The target is the flagellar protein FlgN from Symbiobacterium, possibly a single domain of it: MSATKLLQEMIELTRAQIDHVIAGDVPAILEGAAEQERLLRELEKAPIDAEPAEIRRLHDELRAERNRLNDLLAMESARVDFMLRLLLGNNETKNPGYPSGKGRGGTLLNRRA

We start from this antibody Fv, its heavy chain (HC) and light chain (LC) each numbered sequentially: VH: QVQLLESGAELARPGASVKLSCKASGYDLANYNMQWVRQRPGQGLEWIGAIRPFFGIIRYSQKFKGKATLTADTSSSTASMQLSSLASEDSAVYYCARVDGAMDYWGQGTSVTVSS VL: DIQMTQSPSSLSASLGGKVTITCKANQDISNELAWYQHKPGKGPRLLIYYASNLESGISSRFSGSGSGRDYSFSISNLEPEDAATYYCLQDYSSLYTFGGGTKLEIK

The two are predicted to dock like this:
Amino acid sequence: MSATKLLQEMIELTRAQIDHVIAGDVPAILEGAAEQERLLRELEKAPIDAEPAEIRRLHDELRAERNRLNDLLAMESARVDFMLRLLLGNNETKNPGYPSGKGRGGTLLNRRA
Amino acid sequence: QVQLLESGAELARPGASVKLSCKASGYDLANYNMQWVRQRPGQGLEWIGAIRPFFGIIRYSQKFKGKATLTADTSSSTASMQLSSLASEDSAVYYCARVDGAMDYWGQGTSVTVSS
Amino acid sequence: DIQMTQSPSSLSASLGGKVTITCKANQDISNELAWYQHKPGKGPRLLIYYASNLESGISSRFSGSGSGRDYSFSISNLEPEDAATYYCLQDYSSLYTFGGGTKLEIK
Repeated sequence: MSATKLLQEMIELTRAQIDHVIAGDVPAILEGAAEQERLLRELEKAPIDAEPAEIRRLHDELRAERNRLNDLLAMESARVDFMLRLLLGNNETKNPGYPSGKGRGGTLLNRRA
Repeated sequence: QVQLLESGAELARPGASVKLSCKASGYDLANYNMQWVRQRPGQGLEWIGAIRPFFGIIRYSQKFKGKATLTADTSSSTASMQLSSLASEDSAVYYCARVDGAMDYWGQGTSVTVSS
Repeated sequence: DIQMTQSPSSLSASLGGKVTITCKANQDISNELAWYQHKPGKGPRLLIYYASNLESGISSRFSGSGSGRDYSFSISNLEPEDAATYYCLQDYSSLYTFGGGTKLEIK
């Protein structure tokens, strides 16, 4: 498979992965990750088959889509971590950024963050 | 017709450096990965490293880091390997090979002999 | 690093016969393995790529098979020009590795 076709398939696959992450479709996410690794190995051995500017454009588009996917995965990982901390309560949670409430009984001077 | 033509035999003293060349014809050197392989007398084939000229990527076998330096000049269609600090164990035949899915075209080999 | 164990290291066979050579990887390489023929004084020649695909212009007397870690290469109806050393190569990783080679002699 040519470098152009491999880059195009990787772009399409990355866009599909973004949709799978949004949907929370774990089997599709895992399958898509394995396919991306396979395509990358194939790209390592494929000749350049188009004008340099076209190949660089496709490579840049792929990089942009992979950055979007990575950002989305980081957001989802942080959301899951936050929810786990709430469900586990105070057992293992340090209260970072805990508002220093009023140390004086009854009266709460709340700081809006 | 794809062809890889390697430079002529080299005779060197220990501690010297040599630069081997591999001239590509019948295709654009910029568009294909180039591999370097050697065979010492009585030994099997050893992979040295690879250069991908389009992306400027160079990879070395751990054994050859610091020994081999790969370059490519796409304007002259020539890939080169410099071998530094030559020792008797560097006496070998050195091959270049193009990659298209696999190493599909090979040079004829360059003999390097290191003797005191 | 991926290591390739090739066997046997040498063998001798008769004209018209068949030989089989094996390579075992120390990990799954997903069929990303090639077979090369090397004769003295010449550059190696690609025979088989992606474990089982015959290179264009190569005789169908050569064949390859296998998966995972275990791969085989066969030559049928042996001819005098088949006397050579044969190598497997893994090209799964960006750091390639050859097997130790098999020297084939034709009686």

Every structure and binding outcome here comes from computational prediction, and none has been measured.

## Round 1: LC 32 and 91

We begin with LC E32P and LC D91N, and predicted affinity falls sharply. In the starting design, our first template, LC Glu32 forms salt bridges with target Arg41 and Lys45, and LC Asp91 pairs with the same lysine. The variant cannot be placed reliably on the target. Removing negative charge beside these basic residues is a plausible cause, though proline may also distort its loop. We keep the template.

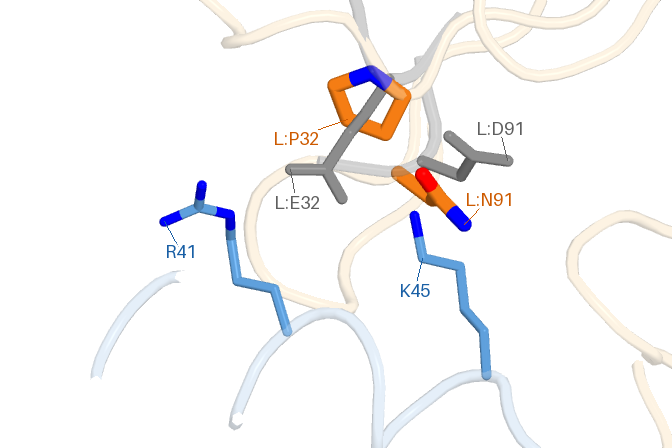
LC D91N and E32P are laid onto the template's pose near target Arg41 and Lys45, with old side chains gray, new ones orange and target residues blue. In every panel, a dashed line is a polar contact in that particular model; some don't hold up in repeat predictions, and the text doesn't count them.

## Round 2: HC 52 and 99

HC R52F with HC V99Q is predicted to be highly advantageous. HC Arg52 hydrogen-bonds to the target backbone at Leu43, Glu44 and Ala46, whereas phenylalanine rests against target Glu44 and Ile48. Nearby, HC Phe55 gains contact with target Leu43 and Ile55, and HC Ile57 with target Glu44. HC Gln99 lies against target Lys45, as the valine does.

Broader nonpolar packing may outweigh the lost hydrogen bonds and some lost LC contacts with target Arg41, but we cannot credit either substitution alone. This variant becomes the template.

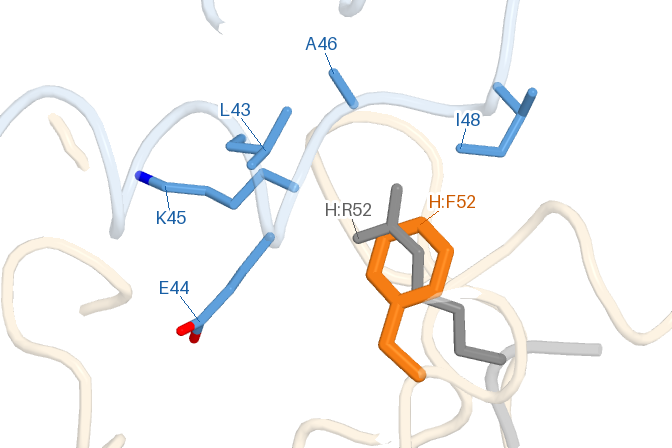
HC R52F is shown with target Leu43, Glu44, Lys45, Ala46 and Ile48.

## Round 3: LC 91 and 92

Next come LC D91W and LC Y92E, a pair that is far inferior by the score. In the template, LC Asp91 makes its salt bridge to target Lys45, and the backbone of LC Tyr92 hydrogen-bonds to target Arg41. No dependable complex emerges for the variant. Tryptophan cannot supply the charge that complements the lysine, and its bulk may crowd the site.

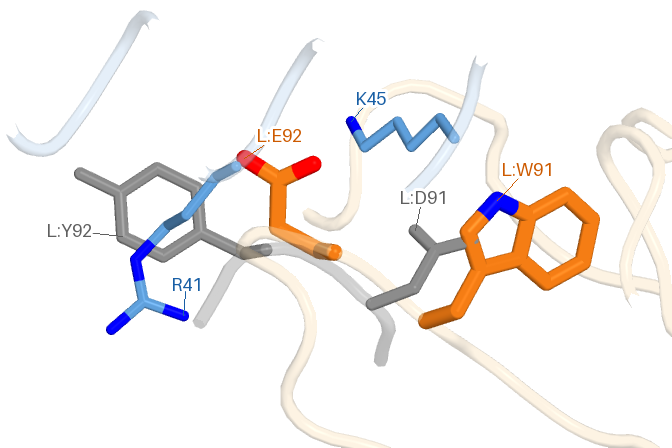
LC D91W and Y92E appear beside target Arg41 and Lys45.

## Round 4: HC 54 and 57

With HC F54E and HC I57M, predicted affinity decreases steeply. HC Phe54 normally covers target Ile48, Pro52, Ile55 and Arg56, while HC Ile57 touches target Glu44. The new binding mode is uncertain. This patch is mostly nonpolar, so a glutamate probably pays heavily for shedding water there, although methionine may contribute to the loss.

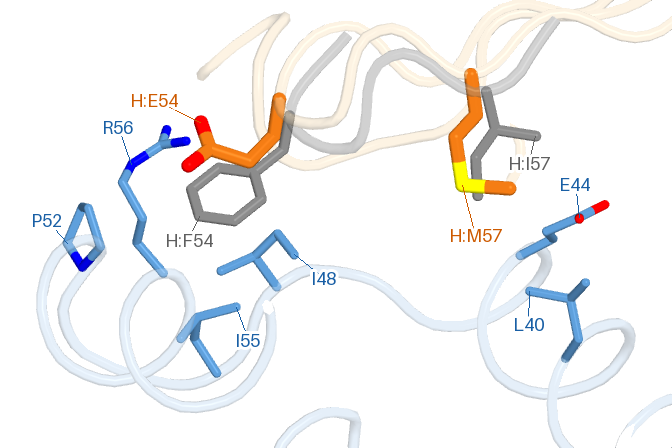
HC F54E and I57M are overlaid on the template's pose near target Glu44, Ile48, Pro52, Ile55 and Arg56.

## Round 5: HC 54 and 99

The combination of HC F54V and HC Q99T is computed to be strongly unfavorable. HC Val54 still reaches target Ile48 but gives up Pro52, Ile55 and Arg56, while HC Thr99 preserves the contact with target Lys45. Valine seems to have suitable chemistry but too little reach. A new hydrogen bond from LC Ser94 to target Glu44 does not make up the difference.

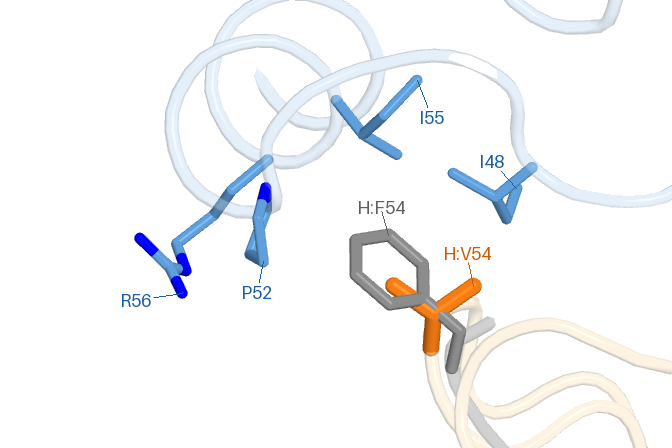
HC F54V is shown against target Ile48, Pro52, Ile55 and Arg56.

## Round 6: HC 52 and 100

HC F52L and HC D100F together are predicted to be severely damaging. The template sets HC Phe52 against target Glu44 and Ile48, and HC Asp100 against target Pro47. Leucine may fit less well than a flat ring, or the new phenylalanine may be too bulky. Without a trustworthy pose, we cannot tell.

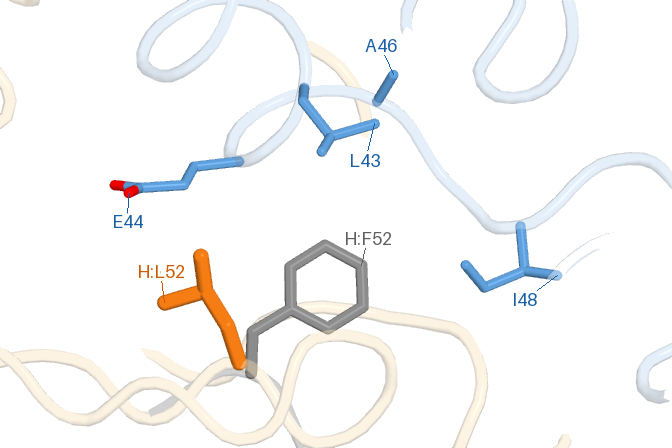
HC F52L is placed on the template's pose beside target Leu43, Glu44, Ala46 and Ile48.

## Round 7: HC 31 and 52

Now take HC N31G with HC F52Y: predicted affinity rises. HC Tyr52 keeps its ring against target Glu44 and adds hydrogen bonds to the backbone of target Ala46 and Ile48. These residues lie in a loop, where backbone groups are more available than in a helix. HC Gly31 loses the asparagine's packing against target Ile48 but retains the main-chain hydrogen bond to it.

The tyrosine hydroxyl is an attractive explanation, though glycine may help too. Both substitutions enter the template.

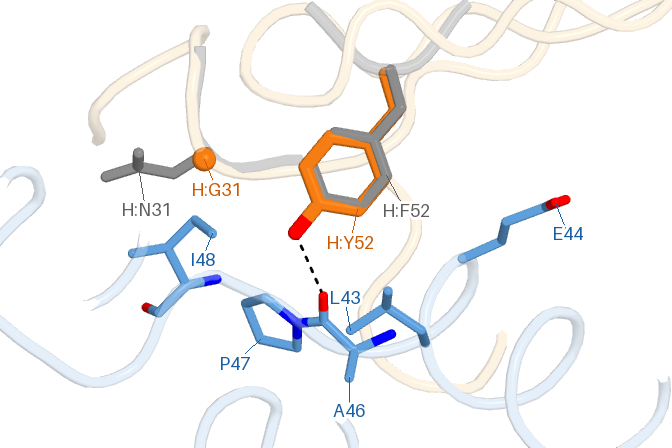
HC F52Y and N31G appear with target Leu43, Glu44, Ala46, Pro47 and Ile48.

## Round 8: HC 54 and 100

Pairing HC F54E with HC D100Y is computed to be very unfavorable. The substitutions replace the ring lying over target Ile48, Pro52, Ile55 and Arg56, and the aspartate beside target Pro47. The model finds no convincing placement. As in round 4, we can suspect charge on a nonpolar patch, and as in round 6, a large ring at HC 100.

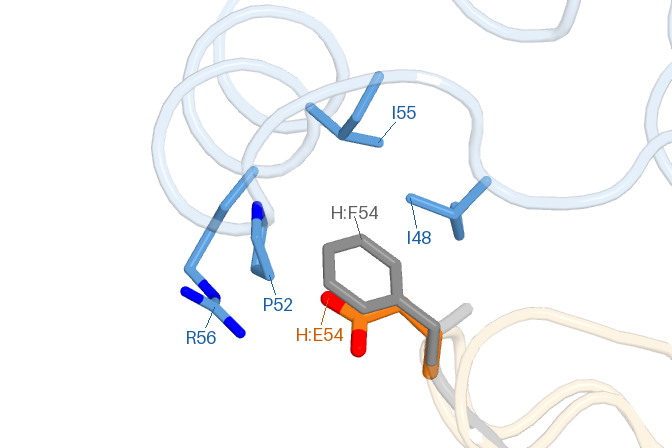
HC F54E is superimposed on the template's pose with target Ile48, Pro52, Ile55 and Arg56.

## Round 9: HC 31 and 52

After HC G31A and HC Y52T, predicted affinity falls a long way. HC Ala31 keeps the backbone bond to target Ile48 and even adds packing there. HC Thr52, however, makes no lasting contact, probably because it is too short to span the gap that tyrosine fills. Its neighbors suffer too: HC Phe54 loses target Arg56, and HC Phe55 loses target Leu7 and Leu43.

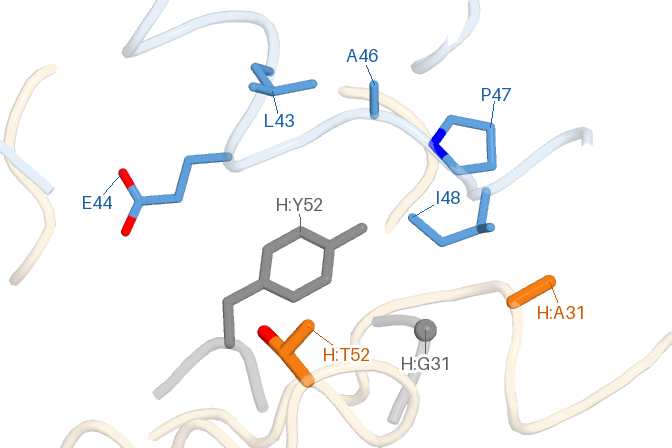
HC Y52T and G31A are shown near target Leu43, Glu44, Ala46, Pro47 and Ile48.

## Round 10: HC 52 and 100

The variant carrying HC Y52N and HC D100E is markedly inferior by the score. HC Glu100 touches target Pro47 just as aspartate does. HC Asn52 holds none of the tyrosine's contacts, and HC Phe55 loses its packing with target Leu7, Leu43 and Ile55. A hydrogen-bonding group apparently does little at HC 52 unless it can reach the target.

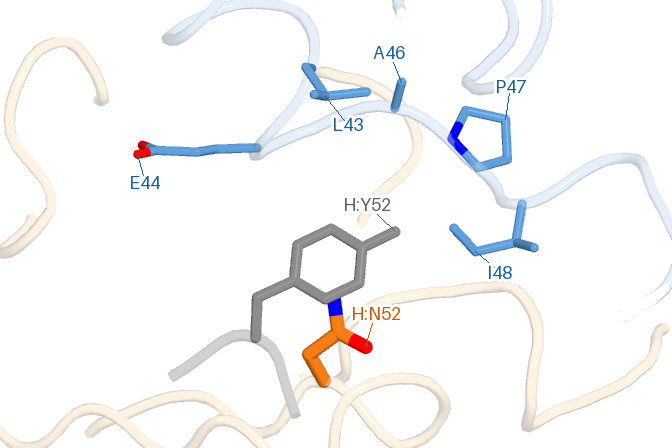
HC Y52N is drawn with target Leu43, Glu44, Ala46, Pro47 and Ile48.

## Round 11: HC 31 and 54

HC G31F plus HC F54V is predicted to be highly damaging. Here the antibody shifts on the target. HC Phe31 meets target Ile55, Arg56 and His59, in place of the glycine's backbone bond to target Ile48, and HC Val54 leaves the nonpolar patch for target His59. HC Tyr52 also loses its hydrogen bonds to the target loop. Relocating the bulky ring may encourage a pose that sacrifices these anchors.

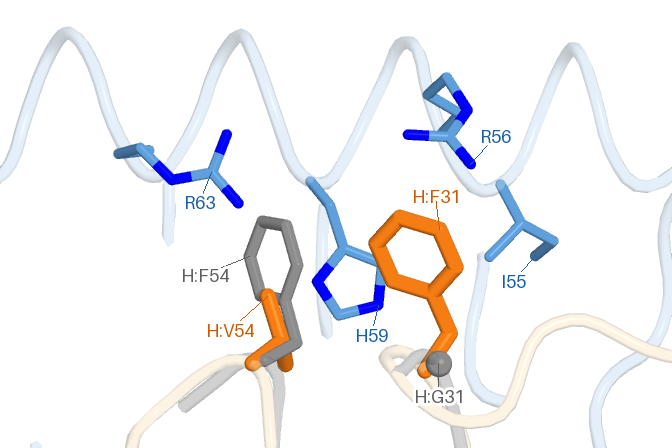
HC G31F and F54V appear near target Ile55, Arg56, His59 and Arg63, with the template laid onto the new pose.

## Round 12: HC 55 and LC 96

When HC F55E accompanies LC Y96K, predicted affinity decreases greatly. HC Phe55 sits among target Leu7, Leu43, Ile48, Ile55 and His59, while LC Tyr96 only grazes target Lys45. The variant's position is unresolved, and either substitution could be responsible. One would put a carboxylate in hydrophobic surroundings, and the other a positive charge near a lysine.

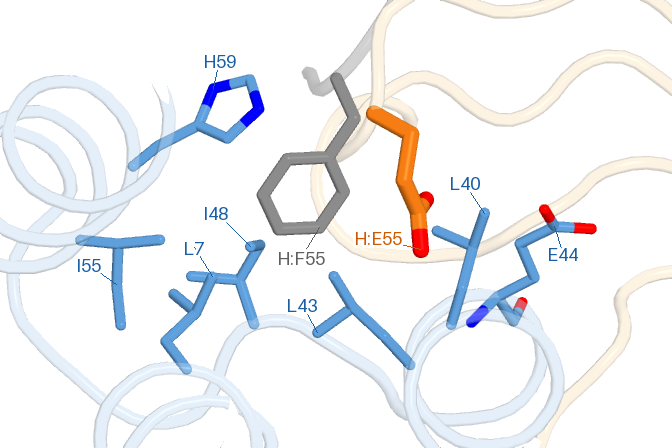
HC F55E is overlaid on the template's pose among target residues including Leu7, Leu43, Ile48, Ile55 and His59.

## Round 13: HC 54 and 59

HC F54W with HC R59Y is computed to be strongly unfavorable. Tryptophan retains target Ile48, Pro52 and Ile55 but loses Arg56, and the adjacent HC Phe55 loses target Leu7, Ile55 and His59. HC Tyr59 trades the arginine's salt bridge with target Glu44 for a hydrogen bond and packing. Crowding by the larger ring and loss of the charge pair are both reasonable explanations.

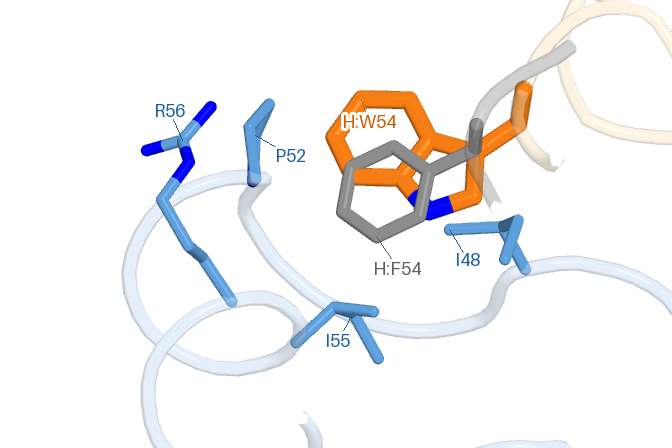
HC F54W is shown beside target Ile48, Pro52, Ile55 and Arg56.

## Round 14: HC 33 and 100

HC N33T and HC D100E are predicted to be tolerated, with essentially no change. HC Thr33 hydrogen-bonds to the backbone of target Glu44 as asparagine does, and HC Glu100 stays against target Pro47. Each seems to do its predecessor's job, which points to HC Y52N as the likelier problem in round 10. With nothing gained, the template stays as it is.

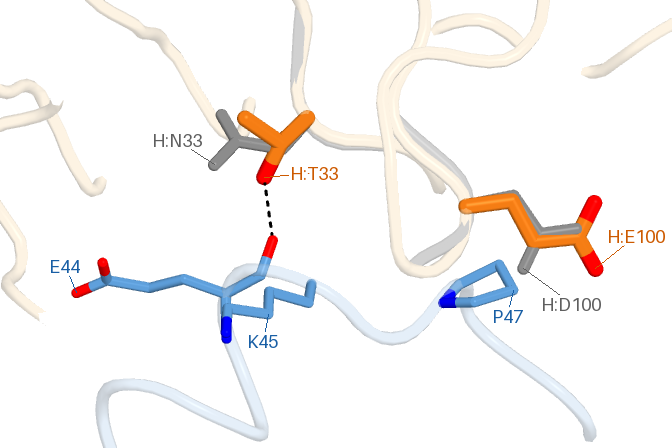
HC D100E and N33T appear with target Glu44, Lys45 and Pro47.

## Round 15: LC 92 and 94

LC Y92N with LC S94T is inferior by the score. LC Asn92 preserves the backbone hydrogen bond to target Arg41, and LC Thr94, like serine, only brushes target Arg41 and Glu44. Elsewhere, LC Glu32 regains a salt bridge to target Arg41, while HC Phe55 loses target Leu7. These contacts do not clearly explain the decline.

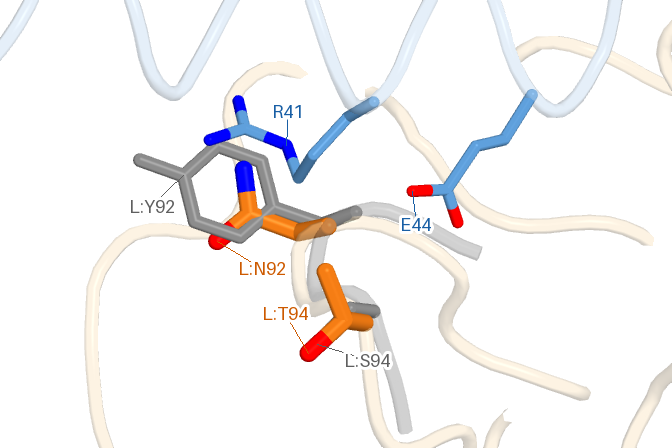
LC Y92N and S94T are drawn beside target Arg41 and Glu44.

## Round 16: HC 54 and 101

With HC F54I and HC G101Q, predicted affinity increases. HC Ile54 covers target Ile48, Pro52, Ile55 and Arg56 just as phenylalanine does, so this patch apparently needs no aromatic ring. HC Gln101 keeps the glycine's main-chain hydrogen bond with target Lys45.

LC Glu32 also no longer sits close to target Glu42, which may ease repulsion. Otherwise the contacts say little about the gain or which substitution supplies it. We carry both forward in the template.

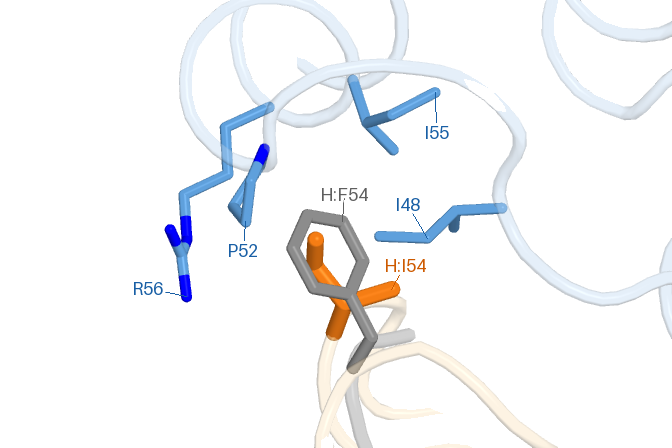
HC F54I is shown against target Ile48, Pro52, Ile55 and Arg56.

## Round 17: HC 52 and 100

Combining HC Y52R with HC D100E is predicted to be very damaging. It removes the tyrosine that bonds to target Ala46 and Ile48, lengthens the acid beside target Pro47, and yields no reliable complex. Since HC Glu100 is tolerated in round 14, suspicion falls on arginine. The starting design does accommodate HC Arg52, so its fit may depend on the surrounding residues.

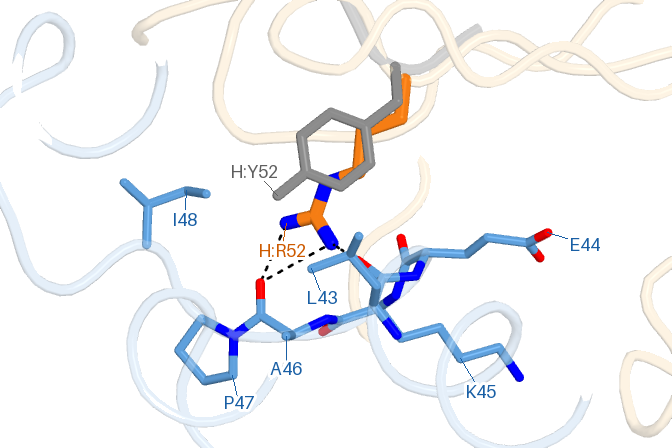
HC Y52R appears alongside target residues Leu43 through Ile48.

## Round 18: HC 52 and 55

For HC Y52F with HC F55M, predicted affinity falls steeply. HC Phe52 lacks the hydroxyl that bonds to the target loop, and methionine replaces the ring nestled among target Leu7, Leu43, Ile48, Ile55 and His59. The resulting pose is too uncertain to interpret. An earlier template accepts HC Phe52, so the methionine, or the two changes together, may explain the size of the loss.

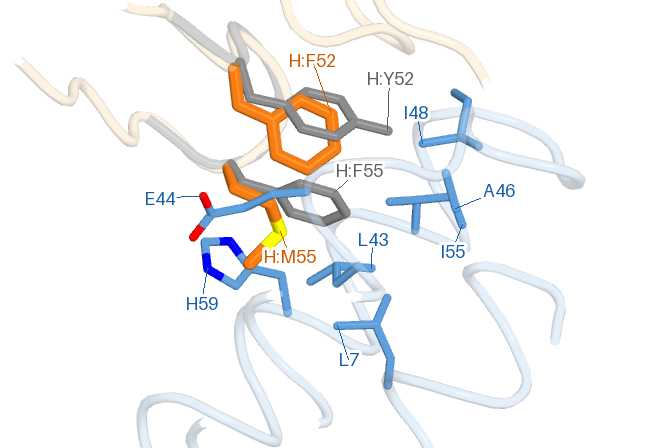
HC F55M and Y52F are laid onto the template's pose near target Leu7, Leu43, Glu44, Ala46, Ile48, Ile55 and His59.

## What the predictions favor

The best design overall comes from round 16 and is far superior to the start by the score. It carries HC N31G, R52Y, F54I, V99Q and G101Q, with the LC unchanged.

Its sequence is: VH: QVQLLESGAELARPGASVKLSCKASGYDLAGYNMQWVRQRPGQGLEWIGAIYPIFGIIRYSQKFKGKATLTADTSSSTASMQLSSLASEDSAVYYCARQDQAMDYWGQGTSVTVSS VL: DIQMTQSPSSLSASLGGKVTITCKANQDISNELAWYQHKPGKGPRLLIYYASNLESGISSRFSGSGSGRDYSFSISNLEPEDAATYYCLQDYSSLYTFGGGTKLEIK

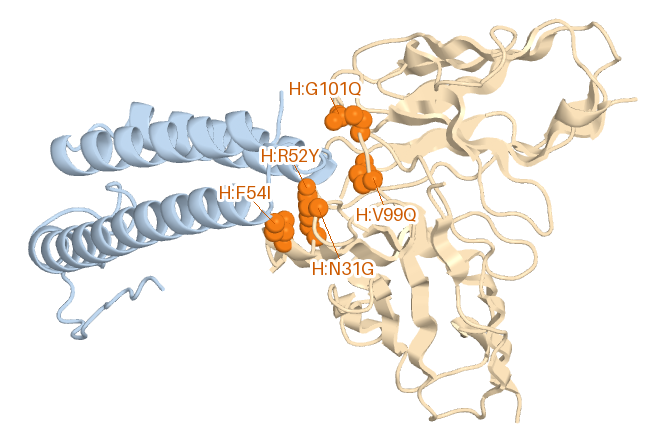
The whole final complex shows the target in pale blue and the binder in pale orange, with side chains that differ from the start as orange spheres.

So what does FlgN want from a binder? The substitutions all come in pairs, so our preferences for single positions remain inferences. At the center, the predictions favor tyrosine at HC 52, combining a ring against target Glu44 with hydrogen bonds to the target loop. Beside it, they favor hydrophobic coverage around target Ile48 and Ile55, supplied by isoleucine or phenylalanine at HC 54 and phenylalanine at HC 55.

Around that core, they favor complementary charges: HC Arg59 for target Glu44, and LC Glu32 and Asp91 for target Lys45. HC Gly31 and Gln101 bond through their backbones, and HC Gln99 rests against target Lys45. HC 33 accepts a small polar residue, asparagine or threonine, and HC 100 accepts either acid.

The predictions argue against short side chains at HC 52, negative charge at HC 54 or 55, and valine or tryptophan at HC 54. They also discourage large rings at HC 31 or 100, and giving up the acids that meet target Lys45.